Q: The target is a helix-turn-helix DNA binding domain protein, with this sequence: MVNAAGTAKIRRIAGLRTNKQFADTVGVDPATVSRILAGKTTPGARYIAGCIQAFGLDCFEDLFTVTSSEQDVVA

The starting antibody Fv, numbered sequentially along each chain, is: VH: EVQLVESGGGLVQPGGSLRLSCAASGFNFPLSLMSWVRQAPGKGPEWVANISPFGSAKHYVDSVKGRFTISRDNAKNSLYLQMNSLRAEDTAVYYCARTTRITRKFGYWGQGTLVTVSS VL: DIQMTQSPSSLSASVGDRVTVTCRASEFIRDGLNWYQQKPGKAPKVLIYAASNLQSGVPSRFSGSGSGTDFTLTISSLQPEDFATYYCQQGKRRPLTFGQGTKLEIK

Predicted starting complex, target first:
């Protein structure tokens, strides 16, 4: 699931003030970002991959919340 | 050249507190997953805690939960461990270490700082 | 928690010997095992990651093998600088755990 507080923190530090700026950075459309951050849609593979490409894999738990079983699965 | 330099260790009585610091240089500390690892005399290392690059995720070994707090200041390239309610079994050399999420190896280590908890 | 058991606890060997150290995980960890060398007064140094990958800058006489629960570190021809304590560490899930170590001594 998305970590809304962590995502907001990264956006503030990276200067990605608008959803459009964030969407352009991660490579998804702004409407998709809006729905995901509002909790209306779960993040798909494109959103996740775009976040990893933009911010690095070590930021994963800043951008997403995980369970114990998800922590055991690392690609 | 990567450097991790720990400080703040010392002798403290049971129930006391210490704050450890780690100064980082030579790598992108603000985007790095960081850990504290300790090693009691004559024993193997024990992972203590980690913190995500922006501090949104923190994890602790069960024996220190509620007593230790990991934190970081990315503007100062610094990692911290606040240790409260110290016990004799917390006696160890404490290392600052960089962890990667994929391999979860400890690829960079500092020299360590000794914490002794004794009455 | 995943317990890591190393064998032997210590061994004596001569320069030039082929040395093996084993590590067993209490549950399946696939290839999620790392090996470290530690000399007295120094921090551990990673040698092998993900069971068999040699860390950059580590001599090729070090190798790792194994998968699942049973893992081996091999030094093909022991050098004077290799006398140290060796630790395995699982990286599959938190808490990340280490073995108790294998001390390699001069015979």
């Amino acid at each position: 699931m998305v970590n809304a507080a962590g995502t907001a923190k990264i956006r503030r530090i990276a200067g990605l003030r608008t959803n459009k700026q964030f969407a352009d950075t991660v490579g998804v459309d702004p409407a998709t970002v809006s729905r995901i951050l509002a909790g209306k849609t779960t993040p798909g593979a494109r959103y996740i991959a775009g976040c990893i490409q933009a911010f690095g894999l070590d930021c994963f738990e800043d951008l997403f919340t995980v369970t114990s079983s998800e922590q055991d699965v690392v690609a | 050249e990567v450097q991790l330099v720990e400080s703040g260790g010392g002798l403290v009585q049971p129930g006391g507190s210490l704050r450890l610091s780690c100064a980082a240089s030579g790598f992108n500390f603000p985007l790095s997953l960081m850990s504290w690892v300790r090693q009691a005399p004559g024993k193997g290392p024990e992972w203590v805690a980690n913190i995500s690059p922006f501090g949104s995720a923190k994890h602790y070994v069960d024996s220190v939960k509620g007593r230790f707090t990991i934190s970081r200041d990315n503007a100062k390239n610094s990692l911290y461990l606040q240790m409260n309610s110290l016990r004799a079994e917390d006696t160890a050399v404490y290392y600052c270490a960089r962890t990667t999420r994929i391999t979860r190896k400890f690829g960079y280590w500092g020299q360590g700082t000794l914490v002794t908890v004794s009455s | 928690d995943i317990q890591m058991t190393q064998s032997p606890s210590s061994l004596s060997a001569s320069v030039g010997d082929r040395v093996t150290v084993t590590c067993r995980a209490s549950e399946f960890i696939r290839d999620g095992l790392n090996w470290y060398q530690q000399k007295p007064g120094k921090a551990p140094k990673v040698l092998i990651y993900a069971a068999s990958n040699l860390q950059s800058g580590v001599p090729s006489r070090f190798s790792g093998s194994g998968s699942g629960t049973d893992f081996t570190l091999t030094i093909s021809s022991l050098q004077p600088e290799d006398f140290a304590t060796y630790y395995c560490q699982q990286g599959k899930r938190r808490p990340l755990t280490f073995g108790q170590g294998t001390k390699l001594e001069i015979k």

A: Every structure and effect described here is computed, not measured.

Q: Is predicted binding preserved in the heavy-chain Leu31→Phe variant?

A: Preserved and improved. The starting design has no reliable pose, whereas Phe31 in CDR-H1 settles against target Ile13, Phe55 and Cys59. Its broad ring probably suits this hydrophobic patch. This variant becomes the reference.

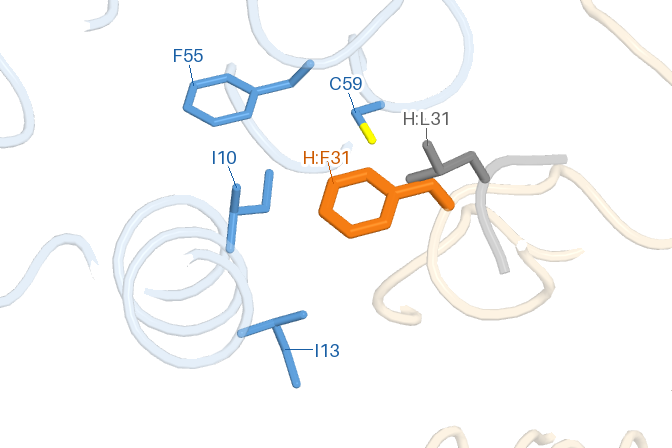
Heavy-chain Leu31→Phe near target Ile10, Ile13, Phe55 and Cys59, with the old side chain gray, the new one orange and target residues blue. The close-ups each come from a single predicted structure, whose polar contacts are dashed; the text follows the consensus of the predictions, so the two can differ.

Q: What is the expected affinity change for heavy-chain Gly55→Asn?

A: A large decrease. Gly55 in CDR-H2 only grazes target Asp62, yet asparagine leaves no dependable pose. The loop may have little room here.

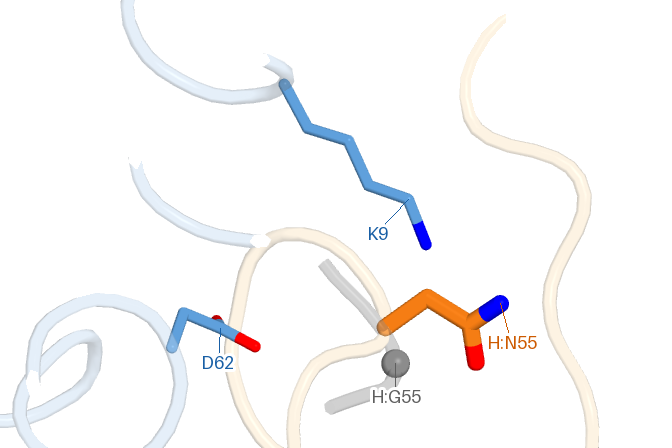
Heavy-chain Gly55→Asn laid onto the reference pose, with target Lys9 and Asp62.

Q: Would heavy-chain Phe54→Asp be worth keeping?

A: No, predicted binding declines sharply. Phe54 in CDR-H2 lies against target Lys9, Ile10, Ile13, Cys59 and Asp62, and its backbone hydrogen-bonds to Asp62. With aspartate the pose becomes uncertain, plausibly because a small, charged group cannot cover that largely nonpolar surface.

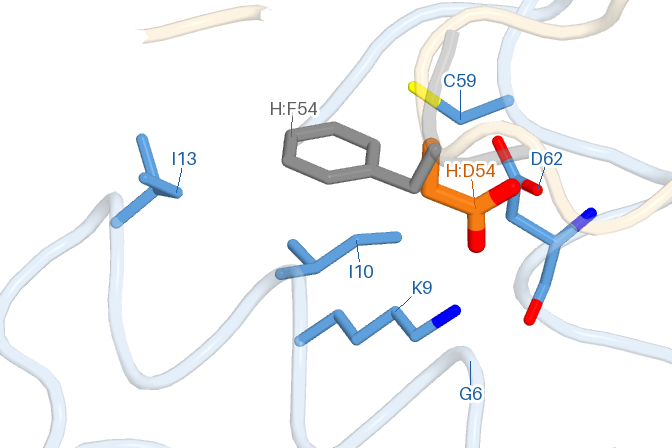
Heavy-chain Phe54→Asp laid onto the reference pose, with target Gly6, Lys9, Ile10, Ile13, Cys59 and Asp62.

Q: Does heavy-chain Arg101→Phe preserve binding?

A: Yes, essentially, in the prediction. Arg101 in CDR-H3 rests on target Leu57 and Asp58 and forms a salt bridge with Glu61. Phenylalanine keeps a backbone hydrogen bond to Asp58 and contacts Leu57, Phe60 and Glu61, perhaps offsetting the lost bridge. The reference keeps arginine.

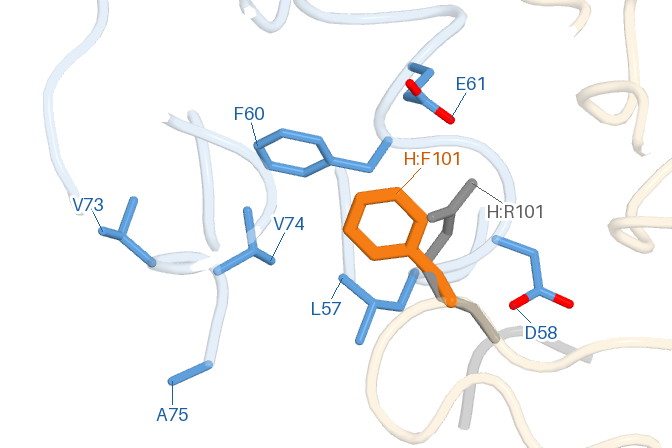
Heavy-chain Arg101→Phe with target Leu57, Asp58, Phe60, Glu61 and Val73 to Ala75.

Q: What affinity change is expected from light-chain Arg94→Lys?

A: None to speak of. This CDR-L3 residue stays positive and trades faint contact with target Glu61, Gln71 and Val74 for faint contact with Asp72. Arginine stays.

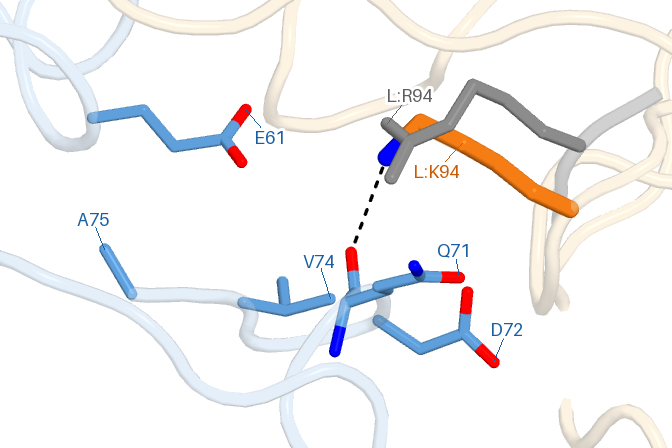
Light-chain Arg94→Lys with target Glu61, Gln71, Asp72, Val74 and Ala75.

Q: Would heavy-chain Ile102→Arg be worth adopting?

A: Yes, predicted binding improves greatly, making this the reference. Both side chains lean on target Leu57 from CDR-H3, so that contact explains little. Elsewhere, heavy-chain Arg104 and the backbone of light-chain Arg94 gain hydrogen bonds to target Gln71. Added positive charge may also suit this acidic region.

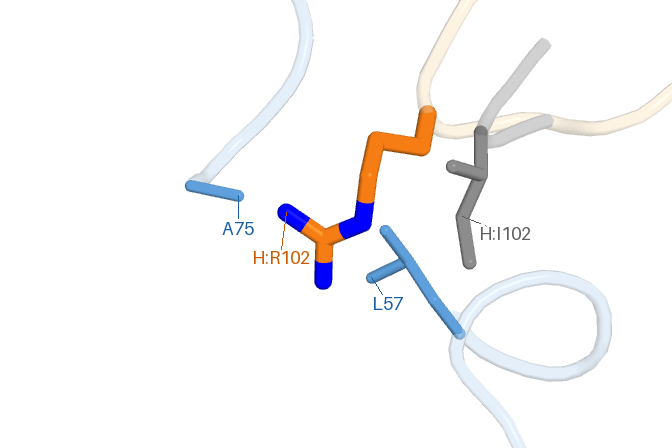
Heavy-chain Ile102→Arg with target Leu57 and Ala75.

Q: Is binding preserved with light-chain Asp31→Asn?

A: Yes, it is predicted to be about the same. Neither residue makes lasting target contact from CDR-L1. Light-chain Arg94 loses its hold on target Gln71, and heavy-chain Arg101 its packing on target Glu61, at no apparent cost. The reference is unchanged.

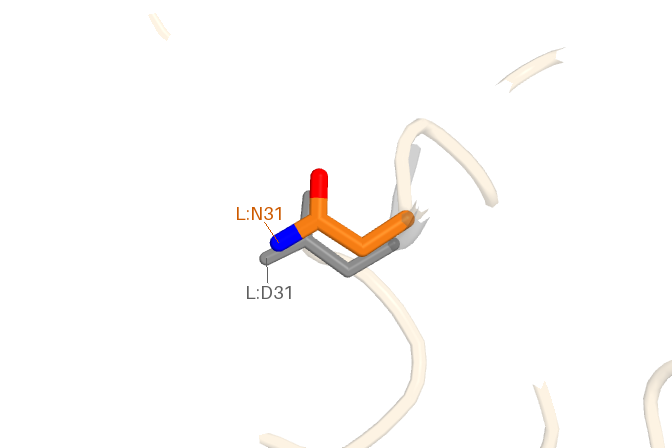
Light-chain Asp31→Asn, with no target residue close enough to draw.

Q: How is affinity expected to change with heavy-chain Gly55→Ala?

A: Hardly at all. Glycine's backbone hydrogen bond to target Asp62 gives way to a glancing contact, and light-chain Arg94 loses its bond to target Gln71. A methyl group seems to fit, though glycine stays.

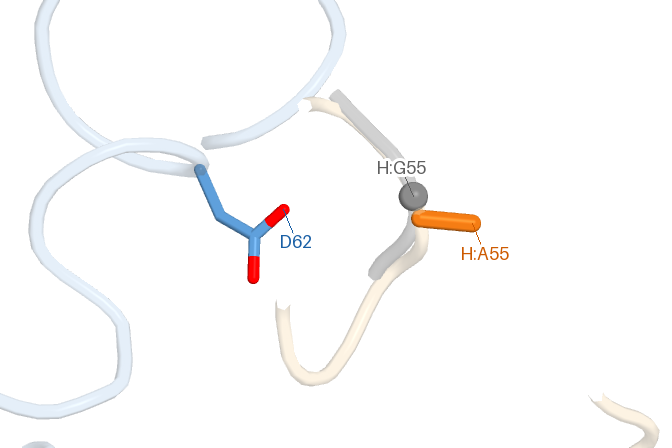
Heavy-chain Gly55→Ala with target Asp62.

Q: Would heavy-chain Arg101→Trp be worth keeping?

A: No, modelled binding declines. Tryptophan retains target Leu57, Phe60, Val73 and the backbone bond to Asp58, but loses both packing and the salt bridge with Glu61. Phenylalanine still reached Glu61, which may explain the difference. The bond from light-chain Arg94 to target Gln71 also goes.

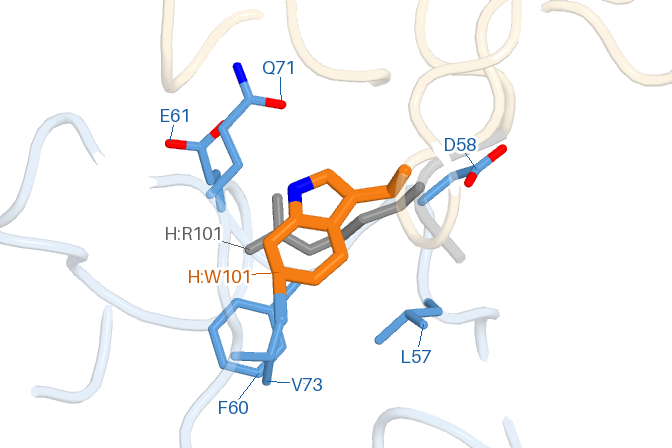
Heavy-chain Arg101→Trp with target Leu57, Asp58, Phe60, Glu61, Gln71 and Val73.

Q: Is predicted binding preserved with heavy-chain Gly55→Tyr?

A: No, it is greatly reduced. Tyrosine reaches target Lys9 but gives up the backbone bond to Asp62. Heavy-chain Leu33 gains a backbone bond to target Asp58, while heavy-chain Phe31 leaves target Ile13. Since alanine is tolerated and asparagine is not, size is the likely problem.

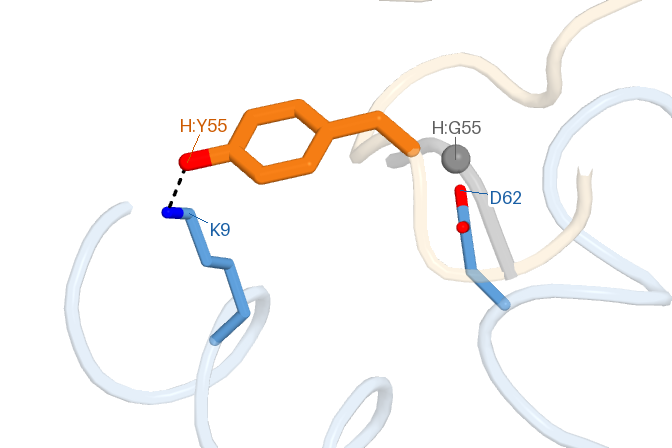
Heavy-chain Gly55→Tyr with target Lys9 and Asp62.

Q: What is the expected affinity change for heavy-chain Leu33→Tyr/light-chain Asp31→Asn/light-chain Lys92→Tyr?

A: An increase, and all three enter the reference. Tyr33 in CDR-H1 keeps leucine's contact with target Asp58 and adds packing and a hydrogen bond with Glu61. Light-chain Asn31 skims target Ala75, and Tyr92 in CDR-L3 brushes target Gln71 through Val74, where lysine brushed only Asp72.

Heavy-chain Pro30 now meets target Ile13, while heavy-chain His59 and light-chain Arg94 lose their bonds to target Glu61 and Gln71, respectively. This variant alone cannot apportion the credit.

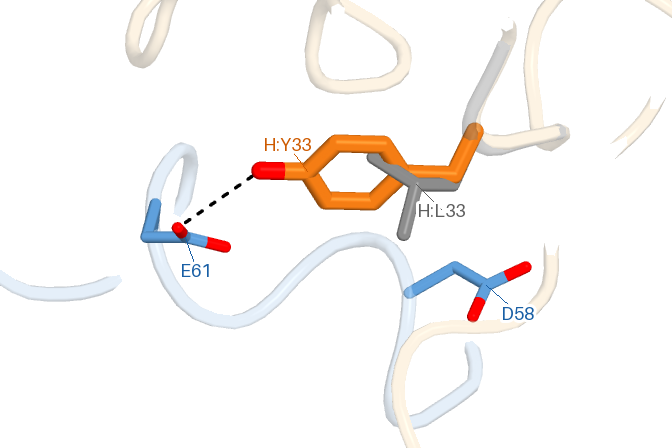
Heavy-chain Leu33→Tyr with target Asp58 and Glu61.

Q: Would the reversion, heavy-chain Tyr33→Leu, be worth adopting?

A: No, predicted binding declines. Leucine keeps target Asp58 but misses Glu61, and heavy-chain Pro30 leaves target Ile13. Heavy-chain His59 regains its bond to Glu61, apparently without compensating. This isolates a contribution from Tyr33, probably through its ring and hydroxyl reaching the glutamate.

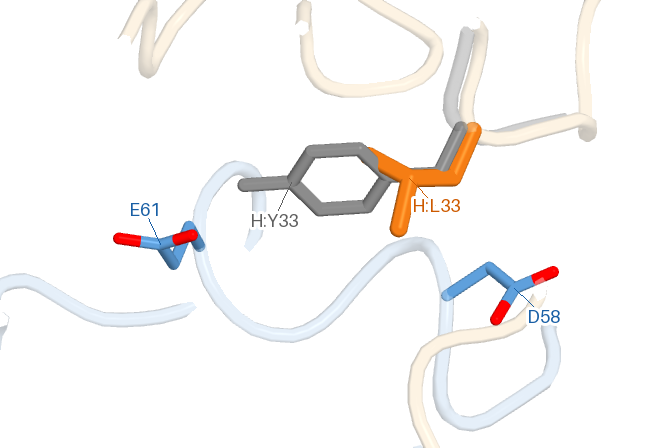
Heavy-chain Tyr33→Leu with target Asp58 and Glu61.

Q: Does light-chain Arg30→Asn preserve binding?

A: Yes, the prediction is essentially unchanged. Arg30 in CDR-L1 only skims target Val74, and asparagine makes no persistent contact, so little seems at stake. Arginine stays.

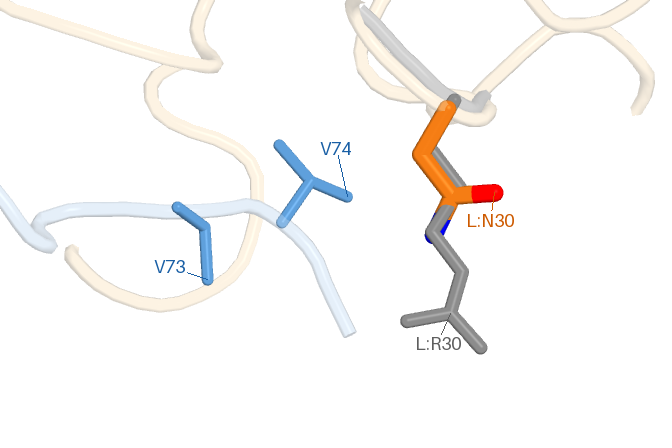
Light-chain Arg30→Asn with target Val73 and Val74.

Q: What affinity change is expected for heavy-chain Thr99→Asp?

A: An increase, giving a new reference. Either residue makes only marginal contact with target Asp58 from CDR-H3, which does not explain the gain. Heavy-chain Tyr33 acquires a backbone hydrogen bond to that aspartate, so the effect may be indirect.

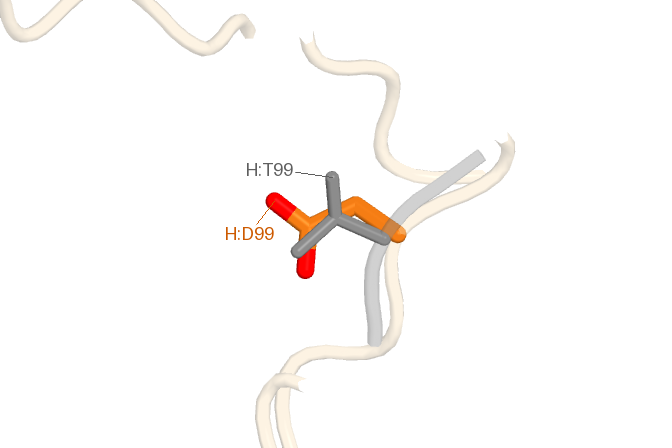
Heavy-chain Thr99→Asp, with no target residue close enough to draw.

Q: Would heavy-chain Arg101→His be worth keeping?

A: No, modelled binding falls steeply. Histidine holds target Leu57 and Asp58 but loses Phe60 and Glu61, salt bridge included. Light-chain Arg94 also loses its salt bridge with target Asp72. Shorter than arginine and less hydrophobic than phenylalanine, histidine may offer the advantages of neither.

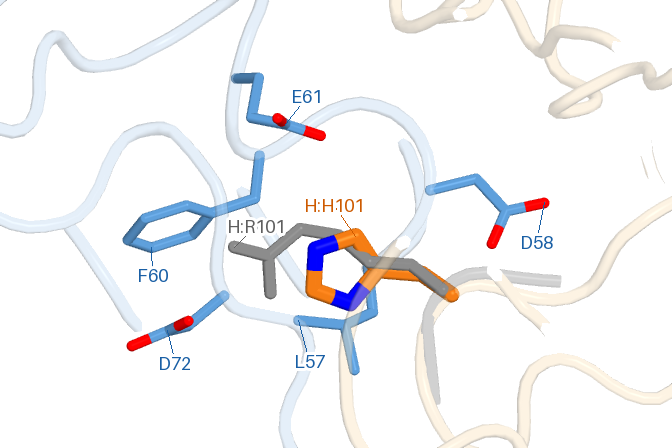
Heavy-chain Arg101→His with target Leu57, Asp58, Phe60, Glu61 and Asp72.

Q: Is predicted binding preserved with heavy-chain Thr100→Ser?

A: Yes, essentially. Both residues just graze target Asp58 from CDR-H3, so threonine's extra methyl seems unimportant. The reference stands.

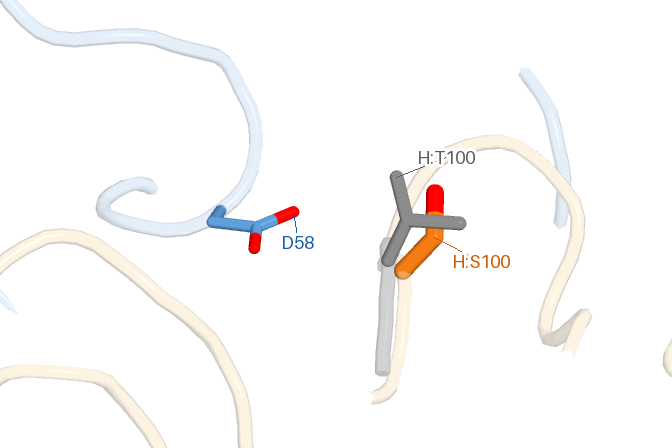
Heavy-chain Thr100→Ser with target Asp58.

Q: What is the expected affinity change for light-chain Arg93→Ile?

A: Next to none. Arginine in CDR-L3 brushes target Asp72, and isoleucine brushes Asp72 and Val73. The charge appears dispensable, but the mutation is not adopted.

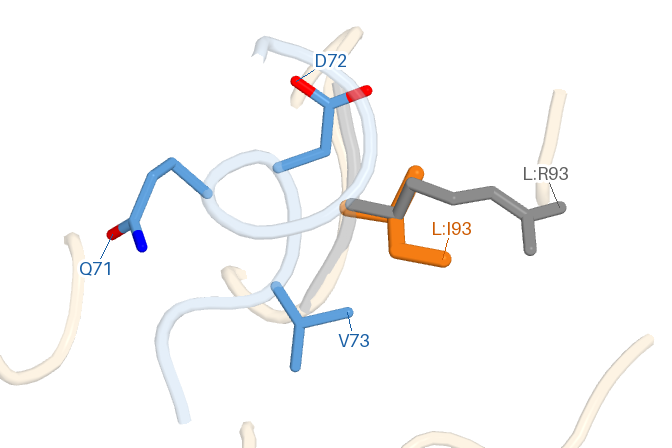
Light-chain Arg93→Ile with target Gln71, Asp72 and Val73.

Q: Which design is best overall?

A: The one carrying heavy-chain Leu31→Phe/Leu33→Tyr/Thr99→Asp/Ile102→Arg and light-chain Asp31→Asn/Lys92→Tyr. It has a confidently modelled interface and is predicted to bind far better than the start: VH: EVQLVESGGGLVQPGGSLRLSCAASGFNFPFSYMSWVRQAPGKGPEWVANISPFGSAKHYVDSVKGRFTISRDNAKNSLYLQMNSLRAEDTAVYYCARDTRRTRKFGYWGQGTLVTVSS VL: DIQMTQSPSSLSASVGDRVTVTCRASEFIRNGLNWYQQKPGKAPKVLIYAASNLQSGVPSRFSGSGSGTDFTLTISSLQPEDFATYYCQQGYRRPLTFGQGTKLEIK

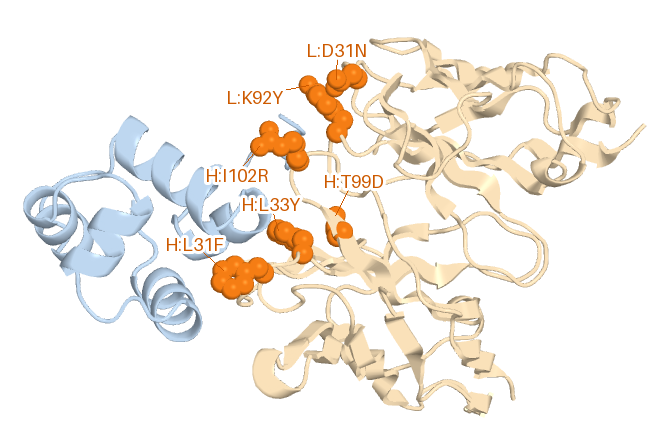
The final complex, with the target pale blue, the binder pale orange and side chains that differ from the start as orange spheres.

Q: What does this target want from a binder?

A: The predictions favor aromatic rings at heavy-chain 31 and 54, covering the hydrophobic patch around target Ile10, Ile13, Phe55 and Cys59, with heavy-chain Pro30 and Pro53 alongside.

The target's acidic residues favor hydrogen-bonding and positive partners. Heavy-chain Tyr33 and Arg101 engage target Asp58 and Glu61, while heavy-chain Ser52 and Ser56 bond to target Asp62. Position 101 seems to need contact with Glu61, which arginine and phenylalanine both provide. Heavy-chain Arg102 and Asp99 are also favored, for less certain reasons.

Light-chain Tyr92 and Arg94 meet target Val74 and Asp72, respectively, but the single light-chain mutations tried barely alter predicted binding. In the heavy chain, the predictions favor avoiding aspartate at 54, side chains larger than alanine at 55, leucine at 33, and tryptophan or histidine at 101.